# A minibinder against a Desulfovibrio phage-related protein

The target is a phage-related protein from Desulfovibrio gilichinskyi, or possibly one domain of it. The site combines an exposed strand edge with neighbouring helices and loops.

Target sequence: MIIPNPSILLTPLPKHMRLRTKTSCRYGKFTMIKPMSVNQRQLFWVGTSLKDLLGQPVEVRQCVGYALHVVQDGRTPENAKAFKQGGSGVIEISIDHDTDTFRTMYVAKLDKGVYVLQSFQMKSKSGKATPKADIDKIQARYKETLKADKE

Starting binder, 71 residues: DEESKENLEEVYKMLIKAANKVKSPEVKKILEDQADQVLKRIKSGKVHEKILSLNSGGLLYALYGISPEEQ

Predicted starting complex, target first:
């Protein structure tokens, strides 16, 4: 007697069928977070970066918010990459949502806390290279954070 | 300038919207206090400052959008 191959009978649904309404990150549940009660680093929003993030799809900004929470705890989110074009220590968080790509730039190696420099939707379909206009804005805001952090 | 004020006004509205959606009274109060900080900046005319310092815990909840009842 031969038992049928269990992997054929138990094949999970393809990922594209499970994830198209969600972003590239997951939340199973919240843990209540007490502000000011931990050694969590402060979070600063440069220029219009907060407004720009809050204008993005709710799934994207939730993922970015969780990633920034991880950064405030002194850790690096899994989808974070160095973005040296913006300045030393600038990090990019990239979130795919449906057919769009959203990027958020921050710096966390400074003394006072984590500074969010910019958050935006990629203008091109490929989403590989950050547009020069956004690089220029990130660089300008990075200079502002260096000054603000030393005050 | 008007861009800086518009920026702060939108932030204020989003913080209040998030505060009205959360179930936890503690988180709601945090978000309302942060919204009040932004409103005070608007009313005082200090809209030209380029860096906002908002309480990190409450802002993470606002970026989550909705706090489930089973926090």
């Amino acid at each position: 007697m031969i038992i049928p191959n269990p992997s054929i009978l138990l094949t999970p649904l393809p990922k594209h069928m499970r994830l198209r309404t969600k972003t590239s990150c997951r939340y199973g549940k919240f843990t209540m977070i007490k502000p000011m009660s931990v050694n969590q680093r402060q979070l600063f929003w440069v220029g219009t970066s907060l407004k720009d993030l809050l204008g993005q799809p709710v799934e994207v900004r939730q993922c970015v918010g969780y990633a920034l929470h991880v950064v405030q705890d002194g850790r690096t989110p899994e989808n974070a990459k160095a973005f040296k074009q913006g300045g030393s220590g600038v990090i990019e968080i990239s979130i795919d949502h449906d057919t769009d790509t959203f990027r958020t730039m921050y710096v966390a190696k400074l003394d006072k806390g984590v500074y969010v420099l910019q958050s935006f939707q990629m203008k091109s379909k490929s989403g590989k290279a950050t547009p020069k206009a956004d690089i220029d804005k990130i660089q300008a805001r990075y200079k502002e954070t260096l000054k603000a952090d030393k005050e | 300038d008007e861009e800086s004020k518009e920026n702060l006004e939108e932030v204020y509205k989003m913080l209040i919207k998030a505060a009205n959606k959360v179930k936890s009274p503690e988180v709601k109060k945090i978000l309302e206090d942060q919204a009040d900080q932004v409103l005070k900046r608007i009313k005082s005319g200090k809209v030209h400052e380029k860096i906002l310092s908002l309480n990190s815990g409450g802002l993470l909840y606002a970026l989550y959008g909705i706090s489930p009842e089973e926090q």

All structures and binding changes here come from calculation, with nothing measured. Each mutant carries several binder edits and is compared with the baseline, the best design so far.

Initially, the binder's central loop pairs its backbone with target Trp45 and Gly47. Its helix 1 lies against target Leu50, Lys51 and Leu54, while helix 3 reaches target Ile33, Trp45 and Gly65.

## The strand edge and the flanking helices

E10R+I51K is predicted to diminish binding. No reliable pose emerges, so only the old contacts offer clues. Binder Ile51 sits against target Phe44, Val46 and Tyr115, a hydrophobic patch probably unsuited to lysine. Binder Glu10 lies beside target Lys51, which an arginine could repel.

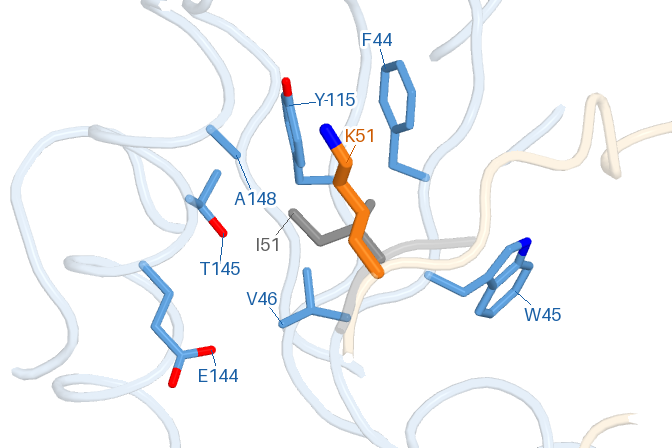
I51K near target Phe44, Val46 and Tyr115, with the old side chain gray, the new one orange and target residues blue. These views use one predicted model apiece and draw its polar contacts as dashes; the text follows the consensus of the predictions, so the two can differ.

S56A+Y61L+Y64L is a poorer predicted binder. Binder position 61 trades target Ile33 for Gly65, Leu64 makes only glancing contacts, and Ala56 has no steady partner. Leucines may be too short to replace the tyrosines.

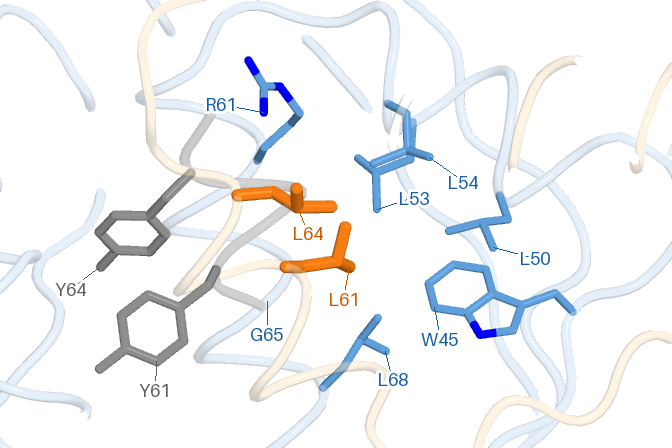
Y61L and Y64L near target Trp45, Arg61 and Gly65, with the old binder overlaid on the new pose.

With V11I+R41K+L60P, predicted affinity rises, and this becomes the baseline. Where binder Leu60 meets only target Gly65, proline nestles among Leu43, Gly65, Leu68 and His69. Its compact ring plausibly suits both this hollow and the start of helix 3, though its effect is not isolated. Binder Ile11 keeps valine's partners, and Lys41 has no steady contact. The pose shifts, with binder Leu15 reaching target Leu54 and binder Tyr64 now against target Tyr27, Ile33 and Tyr66.

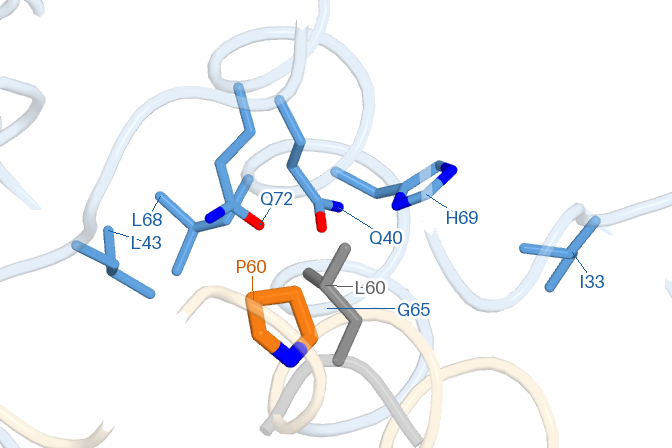
L60P among target Leu43, Gly65, Leu68 and His69.

## The loops on either side of helix 3

G57K+S67P is strongly disfavored by the calculation. Both original residues merely graze the target, and neither replacement finds a steady partner. The binder moves, and its Ile11, Leu15 and Leu59 lose packing on the target helix spanning Leu50 to Leu54. Removing glycine or adding proline may restrict the loops' shapes.

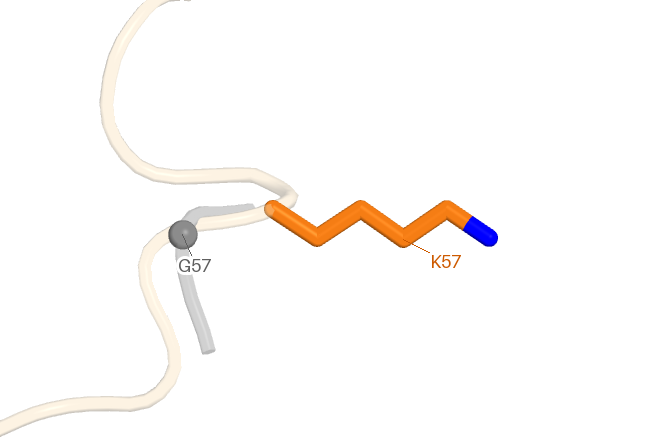
G57K, with the old binder overlaid on the new pose and no target residue near enough to draw.

E6K+G57K+S67P is also expected to be a much weaker binder. Binder position 6 stays clear of the target, Lys57 reaches target Met36, and Pro67 brushes target Gln62. In the shifted pose, binder Leu15 and Leu59 again lose hydrophobic contacts. The shared pair of edits is suspect, but neither is tested alone.

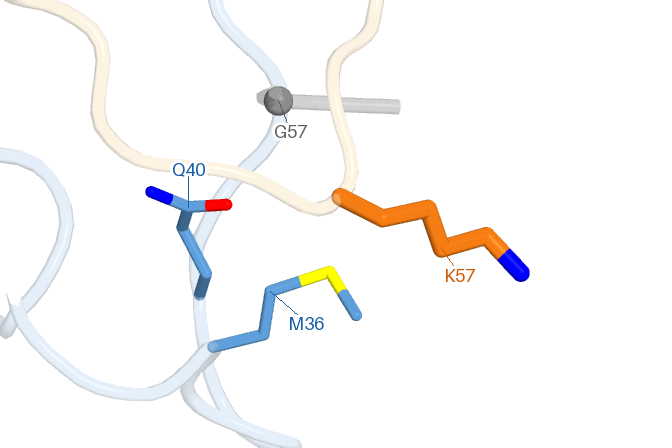
G57K near target Met36 and Gln40, with the old binder overlaid on the new pose.

## The central loop and the target's helical face

For S53L+Y64G, predicted affinity falls sharply. Binder Leu53 still packs on target Phe44 but cannot make serine's hydrogen bond to Gln42. Glycine at binder position 64 gives up the ring's packing on target Tyr27, Ile33 and Tyr66. As the pose moves, binder Pro60 loses target Leu43 and Leu68.

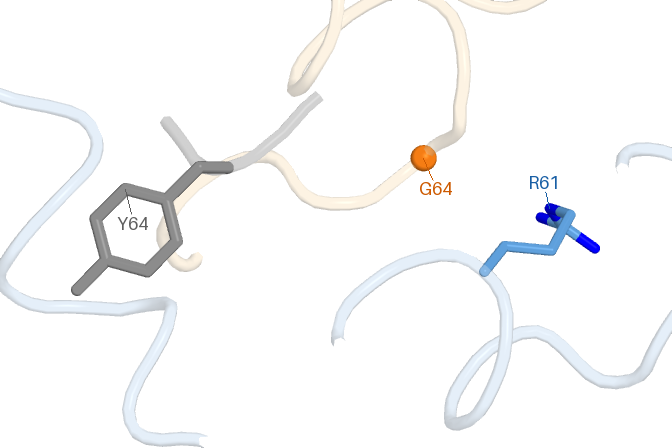
Y64G near target Arg61, with the old binder overlaid on the new pose.

M14E+P60I+Y64Q is a far poorer predicted binder. Binder Glu14 puts a charge against hydrophobic target Leu54. Binder Ile60 meets target Trp45 and Gly65, leaving most of proline's hollow. Binder Gln64 hydrogen-bonds to the backbone of target Arg61 and Gln62, but the new bonds apparently cannot repay the lost packing.

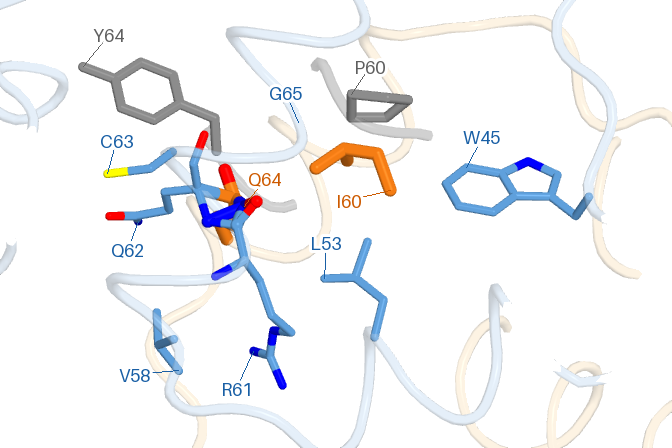
Y64Q and P60I near target Trp45, Arg61, Gln62 and Gly65, with the old binder overlaid on the new pose.

S53I+L54I is predicted to diminish binding greatly. Both binder positions lose their hydrogen bonds to target Gln42, although Ile54 gains packing on target Trp45 and Leu50. The pose shifts and binder Ile51 leaves target Tyr115. Adjacent side chains that branch close to the backbone may distort this loop.

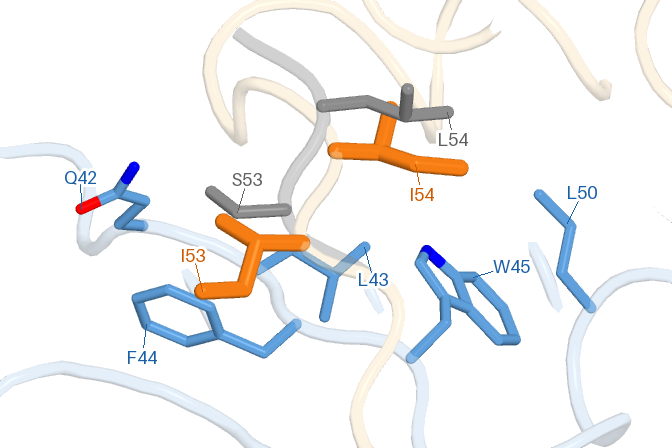
L54I and S53I beside target Gln42, Phe44, Trp45 and Leu50.

The calculation heavily disfavors E3D+M14P. Binder position 3 has no steady contact either way, and Pro14 still touches target Leu54. However, proline within a helix breaks its backbone hydrogen bonding. That could explain the altered pose, in which binder Leu15 and Pro60 both lose packing.

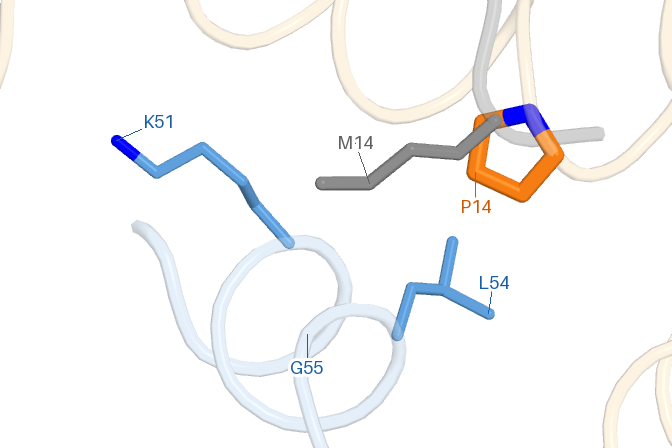
M14P near target Lys51, Leu54 and Gly55.

P60S+Y64F is expected to bind much more weakly. Small, polar binder Ser60 only skims target His69 and Gln72. Binder Phe64 leaves tyrosine's partners for target Trp45, Leu53, Arg61 and Gly65, and helix 1 loses contacts. With position 60 changed too, the missing hydroxyl cannot be singled out.

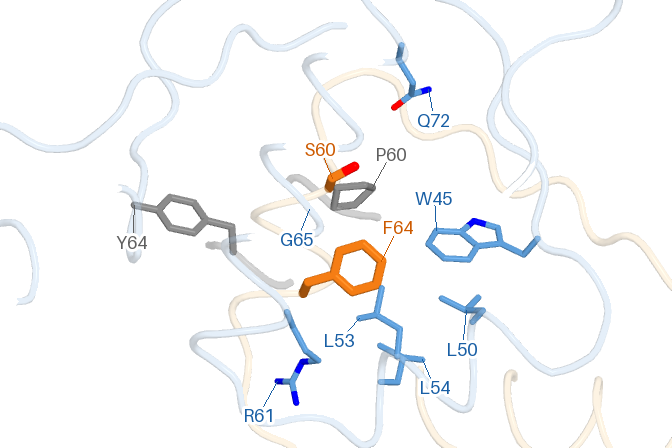
Y64F and P60S near target Trp45, Arg61, Gly65 and Gln72, with the old binder overlaid on the new pose.

## The target's loops and the strand beside them

A18L+G57K is predicted to boost binding and is carried forward as the baseline. Binder Leu18 lightly touches target Leu54 and Arg61, where alanine has no steady contact. Binder Lys57, unlike the glycine, hydrogen-bonds to the backbone of target Val38 and Gln40 and packs along Gln40, Arg41 and Gln42. Its own backbone bonds to target Gln72. A long side chain ending in an amine suits exposed backbone carbonyls.

Binder Ser56 gains a hydrogen bond to target Trp45, while binder Ser53 and Leu54 lose theirs to target Gln42. Since both earlier G57K mutants carry S67P, that proline may have been their problem, although Leu18 could also account for the difference.

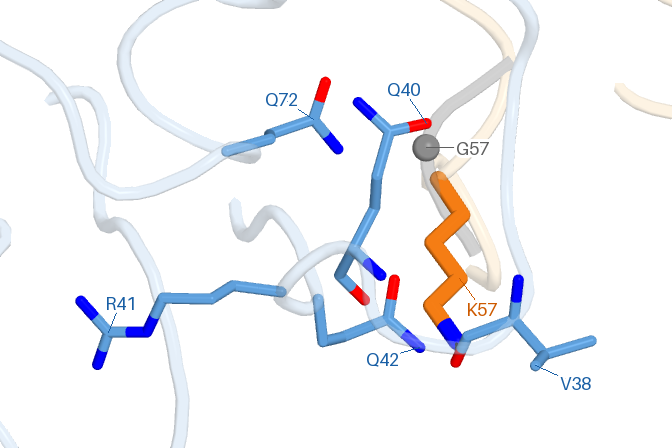
G57K beside target Val38, Gln40, Arg41, Gln42 and Gln72.

With M14W+L52Y+S56Q, predicted affinity drops steeply. Binder Trp14 keeps target Leu54 and adds Arg61, and binder Tyr52 retains the backbone pairing with target Trp45. Binder Gln56 swaps serine's bond to target Trp45 for bonds to Leu43 and Gln72. The added bulk may displace the binder, whose Leu15, Lys50 and Lys57 all lose contacts.

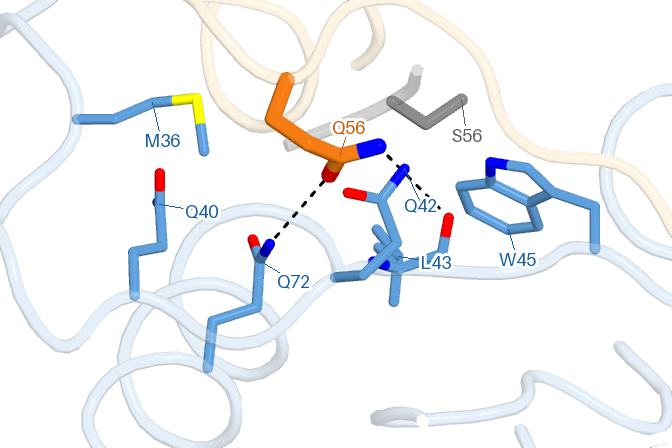
S56Q near target Gln42, Leu43, Trp45 and Gln72.

I51Y+P68H is disfavored by the calculation. Binder Tyr51 keeps target Val46 but exchanges Tyr115 for Glu144, and neighbouring binder Lys50 loses its backbone bond to target Gly47. The ring may be too large here. Binder His68 bonds to the backbone of target Lys29, giving up proline's packing on target Glu59.

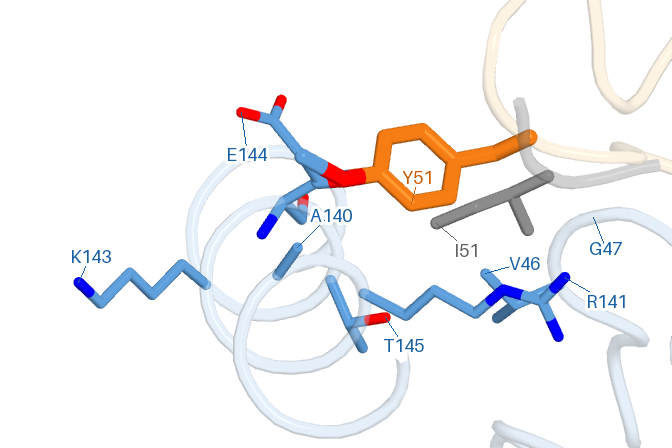
I51Y near target Val46, Gly47 and Glu144.

Y64V+Q71W is a much poorer predicted binder. In the baseline, binder Tyr64 packs on target Tyr27, Gly28, Ile33, Gln62 and Tyr66 and hydrogen-bonds to the backbone of Gly28 and Thr31. Valine loses all of this, settling on target Leu53, Arg61 and Gly65 in a shifted pose. Binder Trp71 simply keeps glutamine's contact with target Val58, making position 64 the likelier cause.

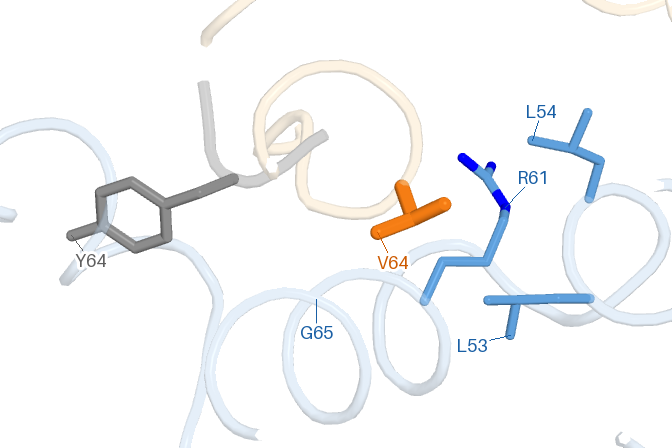
Y64V near target Leu53, Arg61 and Gly65, with the old binder overlaid on the new pose.

K57Q+Y61W leaves predicted binding about the same, so the baseline stands. Binder Gln57 keeps the bonds to target Gln40 and Gln72 but loses that to Val38. Binder Trp61 moves from target Ile33, Met36 and His69 to Met32 and Lys34, bonding to the Met32 backbone. Gains and losses may balance.

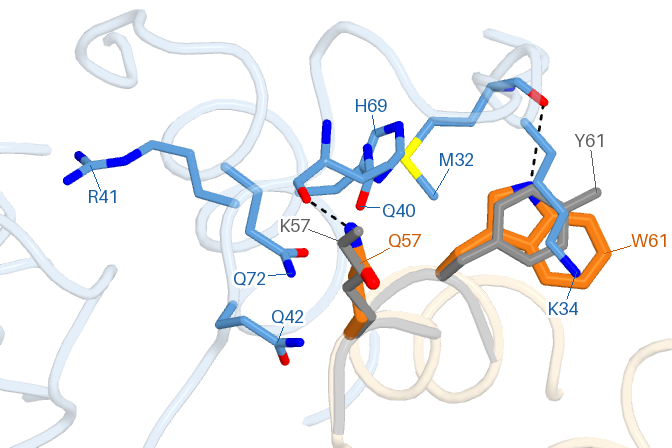
K57Q and Y61W near target Met32, Lys34, Gln40 and Gln72.

L52M+L54I+I66E is expected to be a far weaker binder, and yields no dependable pose. In the baseline, binder Leu52 pairs with and packs on target Trp45, while binder Leu54 and Ile66 make only faint contacts. L54I recurs from an earlier disfavored mutant, but the contacts do not settle the cause.

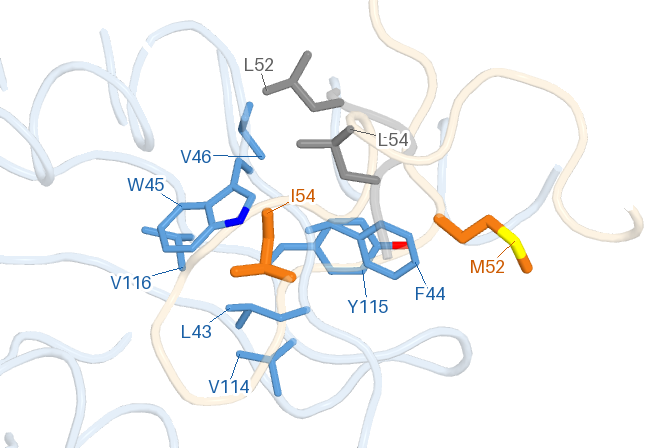
L52M and L54I near target Leu43, Phe44 and Trp45, with the mutant overlaid on the baseline's pose.

## The whole interface

The best design carries V11I+A18L+R41K+G57K+L60P. Its predicted binding is far better than the starting binder's, and its interface is modelled with confidence.

Final sequence: DEESKENLEEIYKMLIKLANKVKSPEVKKILEDQADQVLKKIKSGKVHEKILSLNSKGLPYALYGISPEEQ

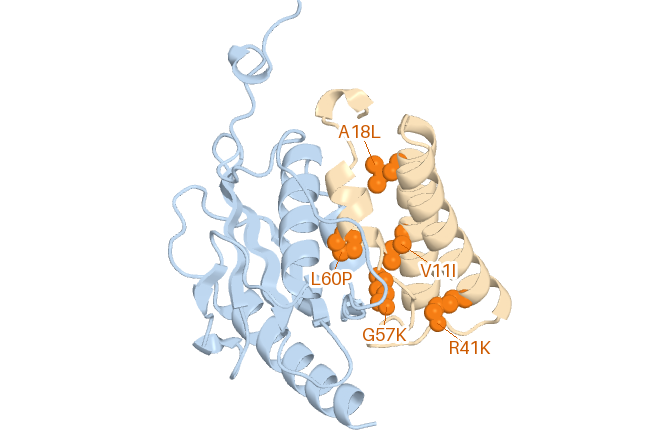
The final complex, with the target pale blue, the binder pale orange and side chains that differ from the start as orange spheres.

Because edits always come in groups, preferences at single positions remain inferences. The predictions favor a central loop that pairs with the target strand through binder Lys50 and Leu52, with Lys50 also forming a salt bridge to target Glu144. Binder position 51 suits a medium-sized aliphatic side chain against target Val46 and Tyr115, and position 56 a small polar one beside target Trp45. Binder position 57 suits a long hydrogen-bond donor, lysine or perhaps glutamine, reaching the backbone around target Gln40.

On helix 3, the calculations favor proline at 60 in the hollow by target Leu43 and Leu68, an aromatic residue at 61, and tyrosine at 64 against target Tyr27, Ile33 and Tyr66. On helix 1, they favor hydrophobic residues at 11, 14 and 15, facing target Leu50, Lys51 and Leu54.

They argue against charge on the hydrophobic patches, proline at binder positions 14 or 67, isoleucine at 54, extra bulk along the strand edge, and replacing binder Pro60 or Tyr64. New contacts do not ensure better predicted binding when the binder must abandon existing ones to make them.